Designing a small helical binder for a cotton pentatricopeptide repeat protein

The chemical problem here is a surface that mixes greasy and polar groups at close range. The target, a pentatricopeptide repeat-containing protein from Gossypium, presents methionines and aromatic rings beside a serine, glutamates and exposed loop backbone. A binder has to cover the former without stranding the latter away from water.

Target sequence: MTMAFTPEMAINMWNHMVENHVSTLDESANELLIGLCNLGRLVEVKRFVETMLDKRISIYDSTMEKLKNPFYKKGRSFRDKYDSLSREWKAMKMS

Starting binder, 94 residues: SLEEEIAEIEADLDGDLAFVAANSNDPEYLAARKALRIQFRIFLVMYRDFQRSRPDLPEAAEELQALFEEAAKQLREAYEILRERARRLEAEAQ

This is the structural model for those sequences.
Amino acid sequence: MTMAFTPEMAINMWNHMVENHVSTLDESANELLIGLCNLGRLVEVKRFVETMLDKRISIYDSTMEKLKNPFYKKGRSFRDKYDSLSREWKAMKMS
Amino acid sequence: SLEEEIAEIEADLDGDLAFVAANSNDPEYLAARKALRIQFRIFLVMYRDFQRSRPDLPEAAEELQALFEEAAKQLREAYEILRERARRLEAEAQ
Repeated sequence: MTMAFTPEMAINMWNHMVENHVSTLDESANELLIGLCNLGRLVEVKRFVETMLDKRISIYDSTMEKLKNPFYKKGRSFRDKYDSLSREWKAMKMS
Repeated sequence: SLEEEIAEIEADLDGDLAFVAANSNDPEYLAARKALRIQFRIFLVMYRDFQRSRPDLPEAAEELQALFEEAAKQLREAYEILRERARRLEAEAQ
């Protein structure tokens, strides 16, 4: 493979680790979210948050805080997406 | 080790040896540097998680190790390209 280590490739490799029962994935998942967000890849951030919630992988309070401003700055559609994710994340924390 | 090599490069991309930043505000270079540093950081944290808790099956562990080694090779190649760009920008500024 001659392509650089892309965000999509990183997500695929992370999913491969999940599929093969790598058990301590919280740190890499949270760093991947922050990295995608810093690269402006907000659609991928949303999808990956949904994956983490589905798999019950912990999203840190500090990670969620870092996602807010980038989503809010993109406009109302992305603000609504963040608010929906934040509500789901808070509900998962309480259960 | 692979982890130590990647950590050194990530630190260089993040660190105080930003000679081009001192001599240039080239937005394409700065964006590329930022993006590459983020990719190195993601790799490093993922590789540490992998090393800390390897897959149960040896074949899966070997496959993942090979994927990490290929990704590291790609990151190193991208880093060398960025360094050559930095050298050219530094030379132009002098």

The binder meets the target mainly through its second and third helices. Every structure and every change in binding below is computed, not measured. Each candidate is built on, and compared with, the current lead, initially the starting design.

Isoleucine in place of Gln39, with glutamate in place of Met46, is expected to lower affinity sharply. No reliable pose emerges. In the lead's second helix, Gln39 touches target Phe5, while Met46 nestles among target Ala10, Met13, Trp14, Met17 and Ser28. Burying a charge in that mostly nonpolar pocket is the likely cost.

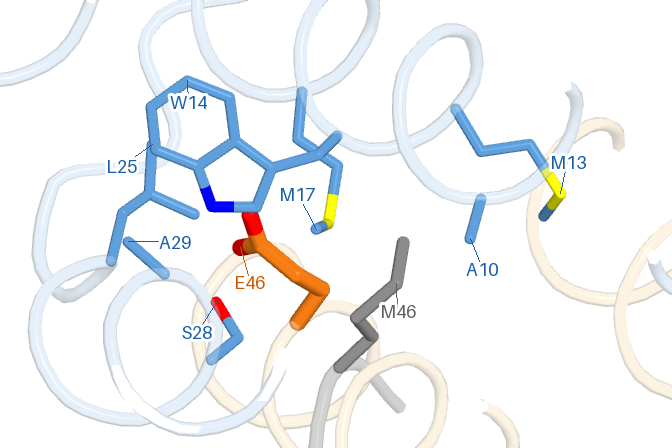
Glutamate in place of Met46, laid onto the lead's pose near target Met13, Trp14 and Met17, with the old side chain gray, the new one orange and target residues blue. Only one of the repeated predictions is pictured each time, with dashes for its possible hydrogen bonds; the discussion ignores those that don't recur across predictions.

The candidate with tryptophan in place of Leu64 and methionine in place of Phe68 is predicted to be less able to bind. On the third helix, Trp64 keeps the leucine's contacts with target His16 and Met17. However, Met68 reaches only target Met13, and binder Met46 also loses target Met17, so thinner coverage of that methionine may be responsible.

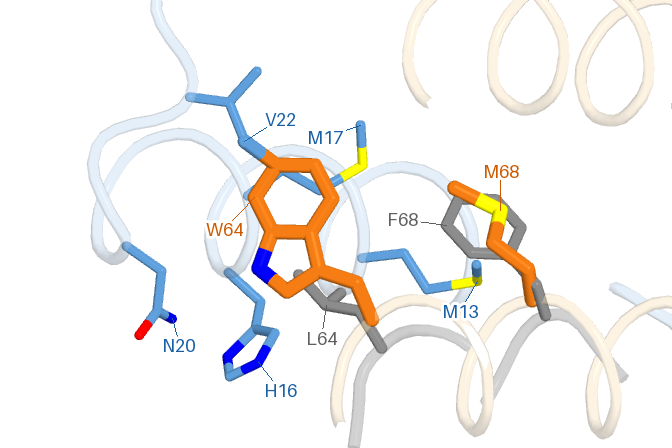
Tryptophan in place of Leu64 and methionine in place of Phe68, beside target Met13, His16 and Met17.

Leucine in place of Arg52, plus serine in place of Ala60, gives a comparable predicted hit, and the lead stays. The salt bridge from position 52 to target Glu27 disappears, while Ser60 adds a hydrogen bond to target Asn20. Either these offset each other or neither matters much.

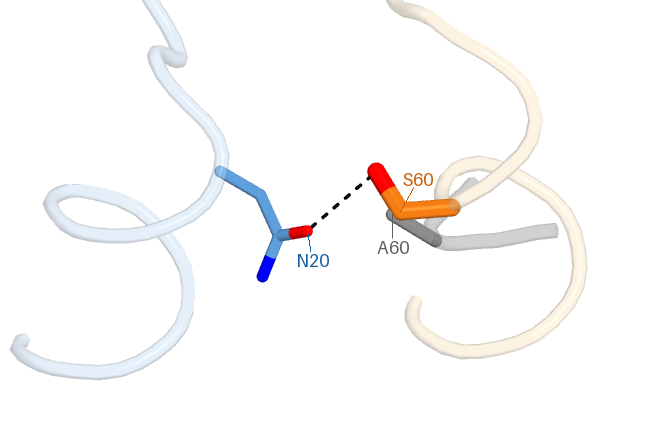
Serine in place of Ala60, beside target Asn20.

For aspartate in place of Glu70 and valine in place of Leu75, the computed call is no difference. Asp70 only grazes target Met9, and Val75 still rests on target Phe5, so a smaller hydrophobic group apparently suffices there.

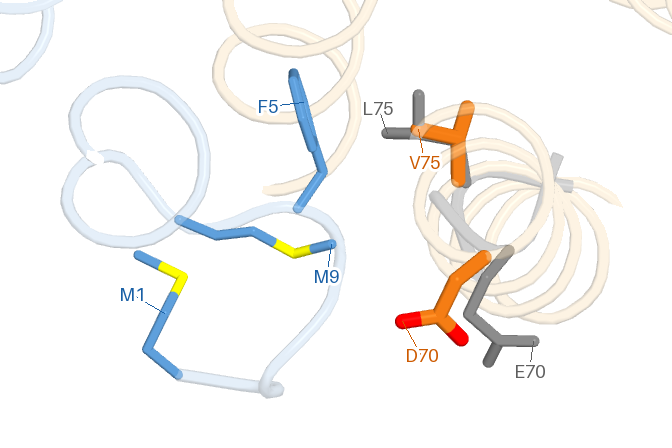
Aspartate in place of Glu70 and valine in place of Leu75, near target Phe5 and Met9.

Lysine in place of Val45, with glycine in place of Met46, seems in the model to diminish affinity. Lys45 keeps the valine's contacts and adds a salt bridge to target Glu27. Glycine, though, leaves the pocket empty and tends to destabilize helices, which probably outweighs the new charge pair.

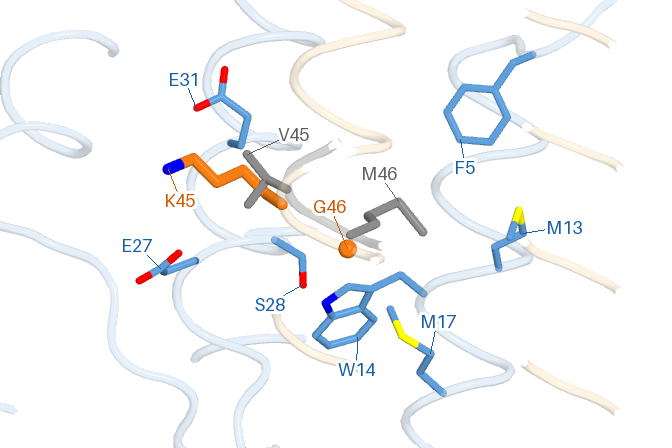
Lysine in place of Val45 and glycine in place of Met46, near target Trp14, Met17, Glu27 and Glu31.

Asparagine in place of Val45, isoleucine in place of Met46 and isoleucine in place of Gln74 are together expected to lower affinity. Asn45 retains only target Glu31, Ile46 retains only target Met17, and Ile74 cannot make the glutamine's hydrogen bond to the backbone of target Met3. Isoleucine is greasy but branches early, so position 46 may need reach as well.

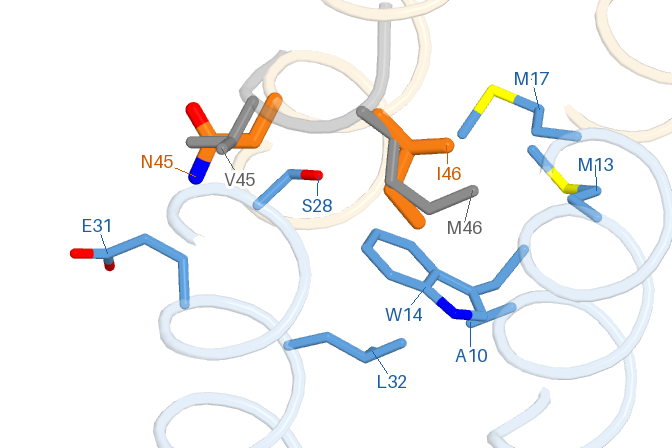
Isoleucine in place of Met46 and asparagine in place of Val45, near target Met17, Ser28 and Glu31.

Tryptophan in place of Asp49, with methionine in place of Leu75, is predicted to leave the binder far less able to bind. Met75 keeps target Phe5 and adds Ala4. Trp49 spreads over target Trp14, Met17 and the loop from Val22 to Leu25, but forfeits the aspartate's hydrogen bonds to the side chain and backbone of target Ser28. Broader contact is apparently a poor trade for that polar fit.

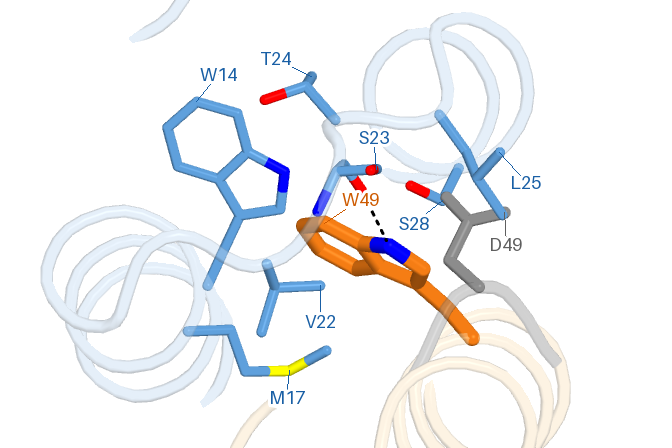
Tryptophan in place of Asp49, among target Trp14, Met17, Val22, Leu25 and Ser28.

Histidine in place of Met46, plus asparagine in place of Glu63, makes a comparable hit by prediction. Position 63 hardly engages the target either way. His46 lies against target Trp14, Met17 and Leu32 and hydrogen bonds to Ser28 and the Ala10 backbone. The pocket seems to accept polarity from a ring that fills it and finds partners.

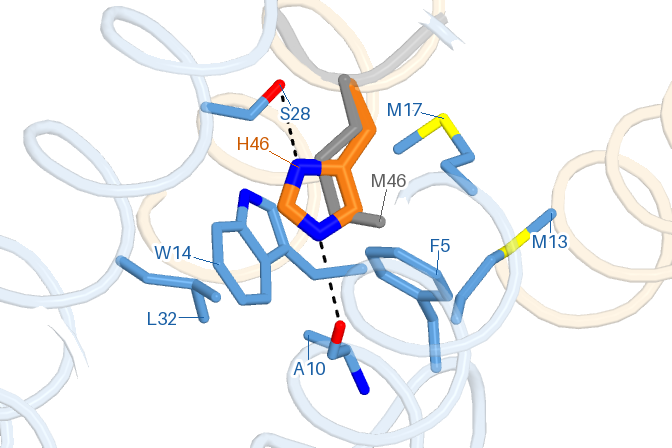
Histidine in place of Met46, among target Ala10, Trp14, Met17, Ser28 and Leu32.

For tyrosine in place of Ser53, phenylalanine in place of Leu67 and phenylalanine in place of Gln74, the modelled call is worse. Phe67 sits more firmly on target Met13 and His16, but the serine's hydrogen bonds to target Ser23 and the glutamine's to target Met3 vanish. Binder Pro55 also loses its contacts, so the rings may cost more than they add.

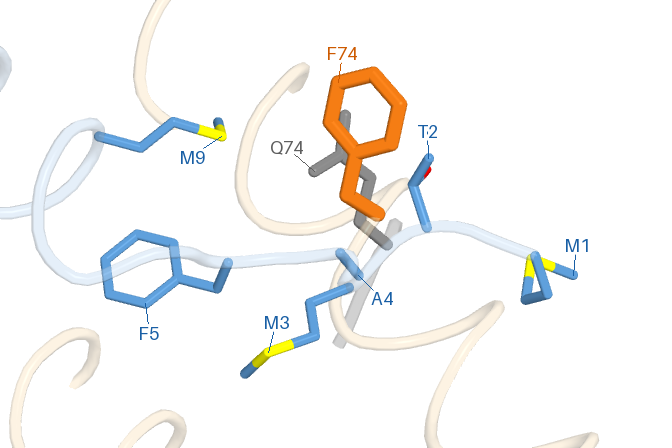
Phenylalanine in place of Gln74, near target Met3, Ala4 and Met9.

Tyrosine in place of Phe50, with leucine in place of Pro55, seems to leave predicted affinity intact. Tyr50 only brushes target Met17, and Leu55 gives up the proline's contacts with target Asn20 and Val22. Binder Leu57 picks up target His21 and Val22, perhaps compensating.

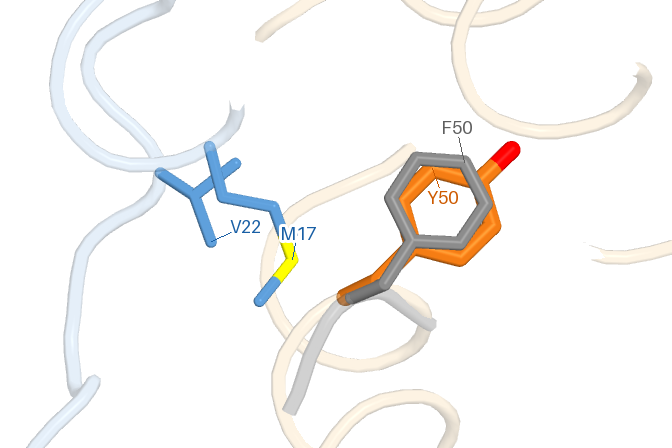
Tyrosine in place of Phe50, near target Met17 and Val22.

Threonine in place of Met46, isoleucine in place of Arg52 and phenylalanine in place of Leu75 are expected to lower affinity greatly. Phe75 still meets target Phe5, but Thr46 scarcely reaches the pocket, Ile52 loses target Glu27, and the binder shifts. Since losing that salt bridge is tolerated earlier, the short threonine is the stronger suspect.

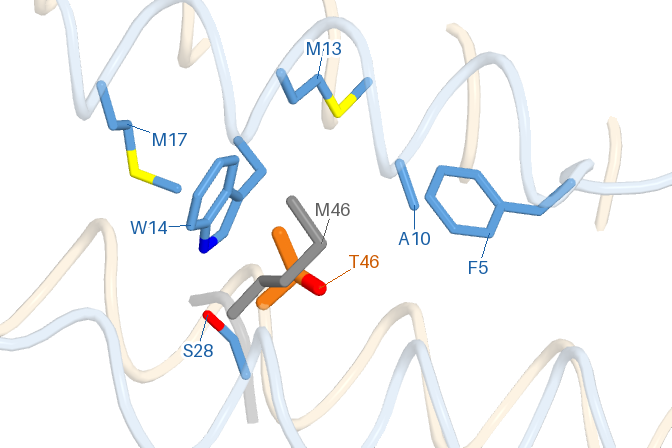
Threonine in place of Met46, near target Met13, Trp14, Met17 and Ser28.

The candidate with arginine in place of Asp49, threonine in place of Pro55 and lysine in place of Leu64 is predicted to be much less able to bind. It has no dependable pose. Arginine cannot accept hydrogen bonds from target Ser28 as aspartate does, and lysine would bring a charge up to target Met17. Either could contribute.

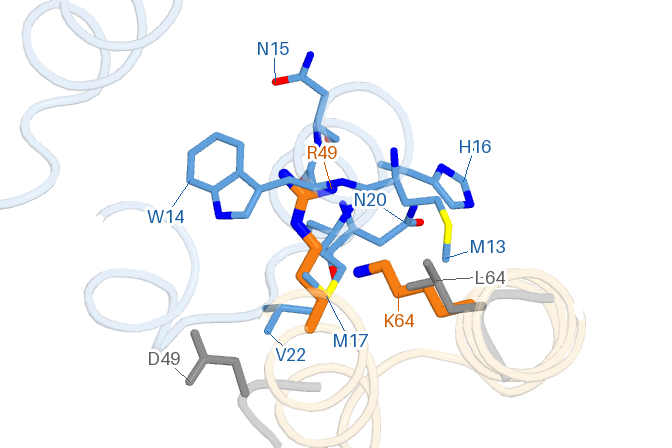
Arginine in place of Asp49 and lysine in place of Leu64, laid onto the lead's pose near target Trp14, His16 and Met17.

Arginine in place of Phe43, plus phenylalanine in place of Met46, yields a comparable computed hit, so the starting design remains the lead. Arg43 lets go of target Phe5, while Phe46 fills the space among target Met13, Trp14, Met17, Ser28 and Leu32. That fits a pocket that rewards side chains large enough to span it.

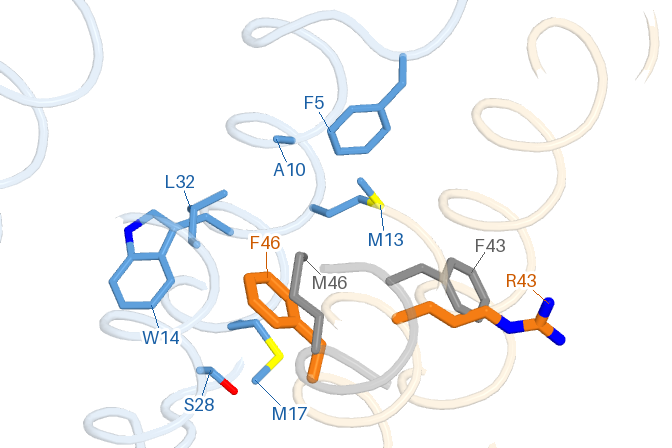
Phenylalanine in place of Met46 and arginine in place of Phe43, near target Phe5, Trp14, Met17 and Leu32.

For valine in place of Ile38, asparagine in place of Gln39 and isoleucine in place of Phe43, the predicted call is better. Val38 keeps target Gly35 and Leu39 but releases Asn38, whose backbone now hydrogen bonds to binder Lys34. Asn39 gains a hydrogen bond to the backbone of target Phe5, and Ile43 touches target Met13 as well as Phe5. Smaller side chains may let the second helix seat better, though none can be credited alone. All three mutations carry forward into the new lead.

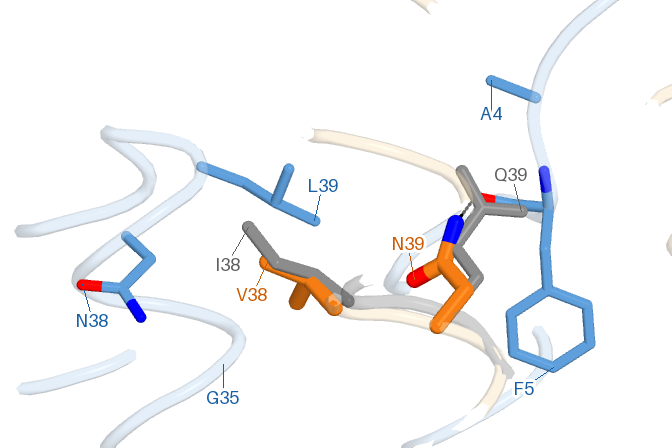
Valine in place of Ile38 and asparagine in place of Gln39, near target Phe5, Gly35, Asn38 and Leu39.

Aspartate in place of Glu59, with lysine in place of Ala71, seems to enhance modelled affinity. Loop position 59 has no steady contact before or after. Where the alanine touches target Phe5 and Met13, Lys71 lies along target Met9 and Met13 and hydrogen bonds to Asn12. A greasy stem with a polar tip plausibly suits that mixed patch. Target Phe5 now rests on binder Ala32 and Ala35. Both mutations join the current lead.

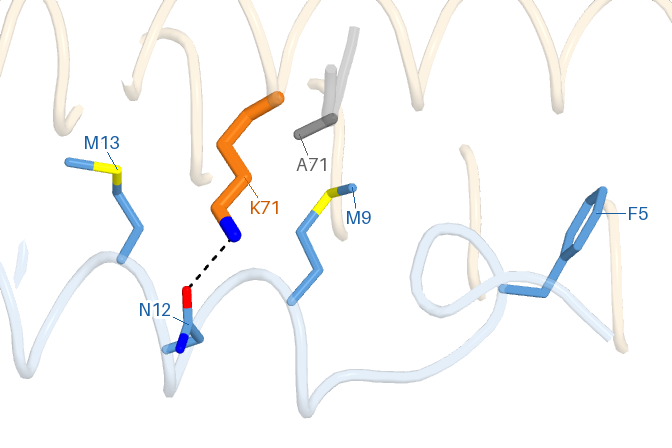
Lysine in place of Ala71, near target Phe5, Met9, Asn12 and Met13.

Glutamine in place of Arg41, glutamine in place of Arg52 and serine in place of Phe68 are expected to lower affinity drastically. The model finds no convincing pose. Serine cannot cover target Met13 as the ring does, and the glutamines remove positive charge near target Glu31 and Glu27. These effects cannot be separated.

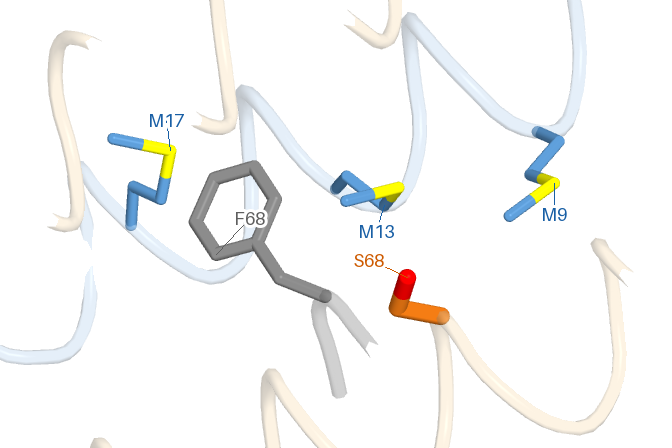
Serine in place of Phe68, near target Met9, Met13 and Met17.

Valine in place of Ile42, with lysine in place of Glu63, is predicted to leave the binder just as able to bind, and the lead is unchanged. Val42 preserves the packing against target Ala10, Glu31 and Leu32. Position 63 only skims target Asn20 with either charge, which may explain its tolerance.

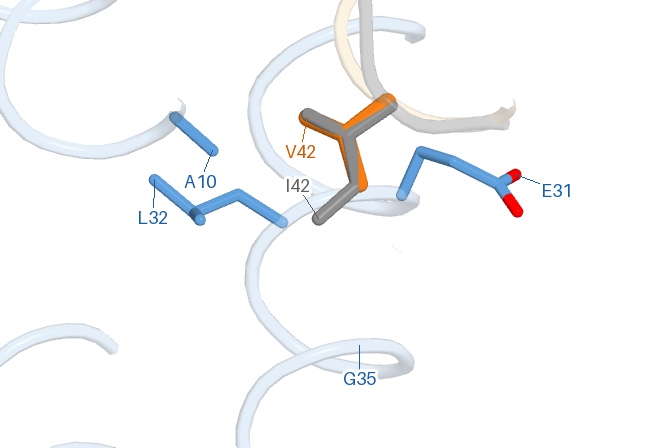
Valine in place of Ile42, near target Ala10, Glu31 and Leu32.

Histidine in place of Arg52, leucine in place of Ser53 and leucine in place of Ala60 give a weaker predicted hit. His52 makes no lasting contact, Leu53 loses the serine's hydrogen bond to the backbone of target Thr24, and Leu60 holds target Asn20 more loosely than alanine does. This polar rim appears to prefer small residues.

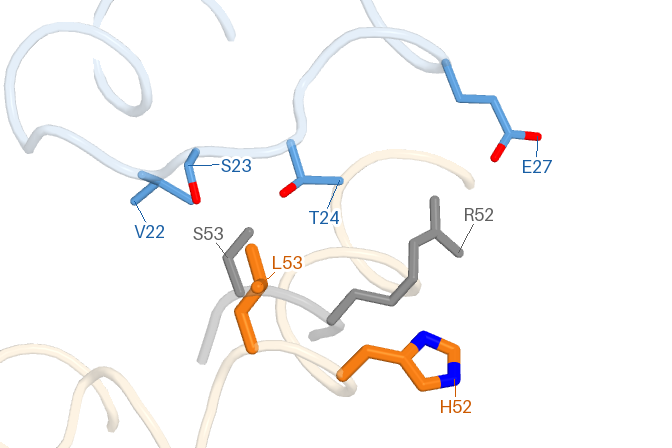
Leucine in place of Ser53 and histidine in place of Arg52, near target Val22, Ser23, Thr24 and Glu27.

For aspartate in place of Ile42, leucine in place of Ile43 and asparagine in place of Asp49, the computed call is far worse. No trustworthy pose results. Asp42 would press a carboxylate against target Leu32 and Glu31, and Asn49 may weaken the hydrogen bonding to target Ser28. Leu43, at a position facing target Met9 and Met13, is the mildest change chemically.

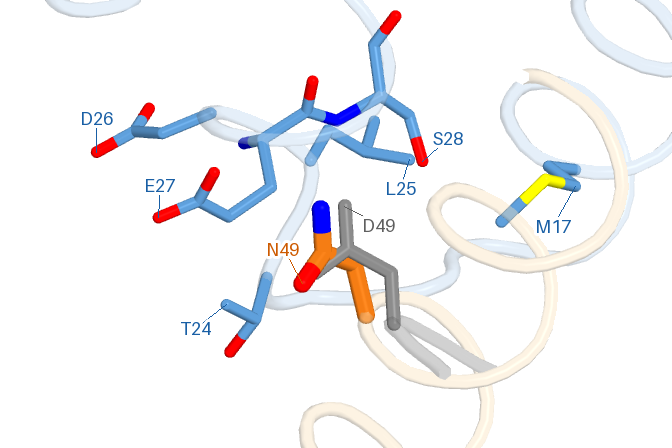
Asparagine in place of Asp49, laid onto the lead's pose near target Thr24, Glu27 and Ser28.

The best design overall carries Val38, Asn39, Ile43, Asp59 and Lys71. It is predicted to bind far better than the start, with a confidently modelled interface.

Final binder: SLEEEIAEIEADLDGDLAFVAANSNDPEYLAARKALRVNFRIILVMYRDFQRSRPDLPDAAEELQALFEEKAKQLREAYEILRERARRLEAEAQ

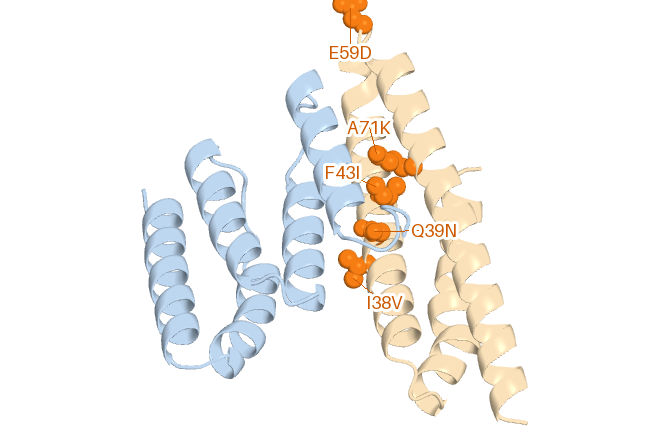
The final complex, with the target pale blue, the binder pale orange and side chains that differ from the start as orange spheres.

So what does this target want? Because mutations come in groups, each assignment is an inference. The predictions favor a side chain at binder position 46 that spans the pocket by target Trp14 and Met17: methionine, with histidine or phenylalanine tolerated. Around it they favor isoleucine or valine at 42, and Ile43, Leu64 and Phe68 over the target's Met13 and His16 region. For polar contacts they favor Asp49 on target Ser28, Ser53 and Asn39 on loop backbone, and Lys71 reaching across the methionines to target Asn12. Compact residues suit positions 38 and 60, while 63 and 70 look permissive.

The predictions argue against short or early-branching side chains at 46, acids at 42 or 46, bulk at 53 and giving up the ring at 68. Every candidate that replaces Asp49 fares far worse in the model, so it is best kept despite the nearby negative charge of target Glu27.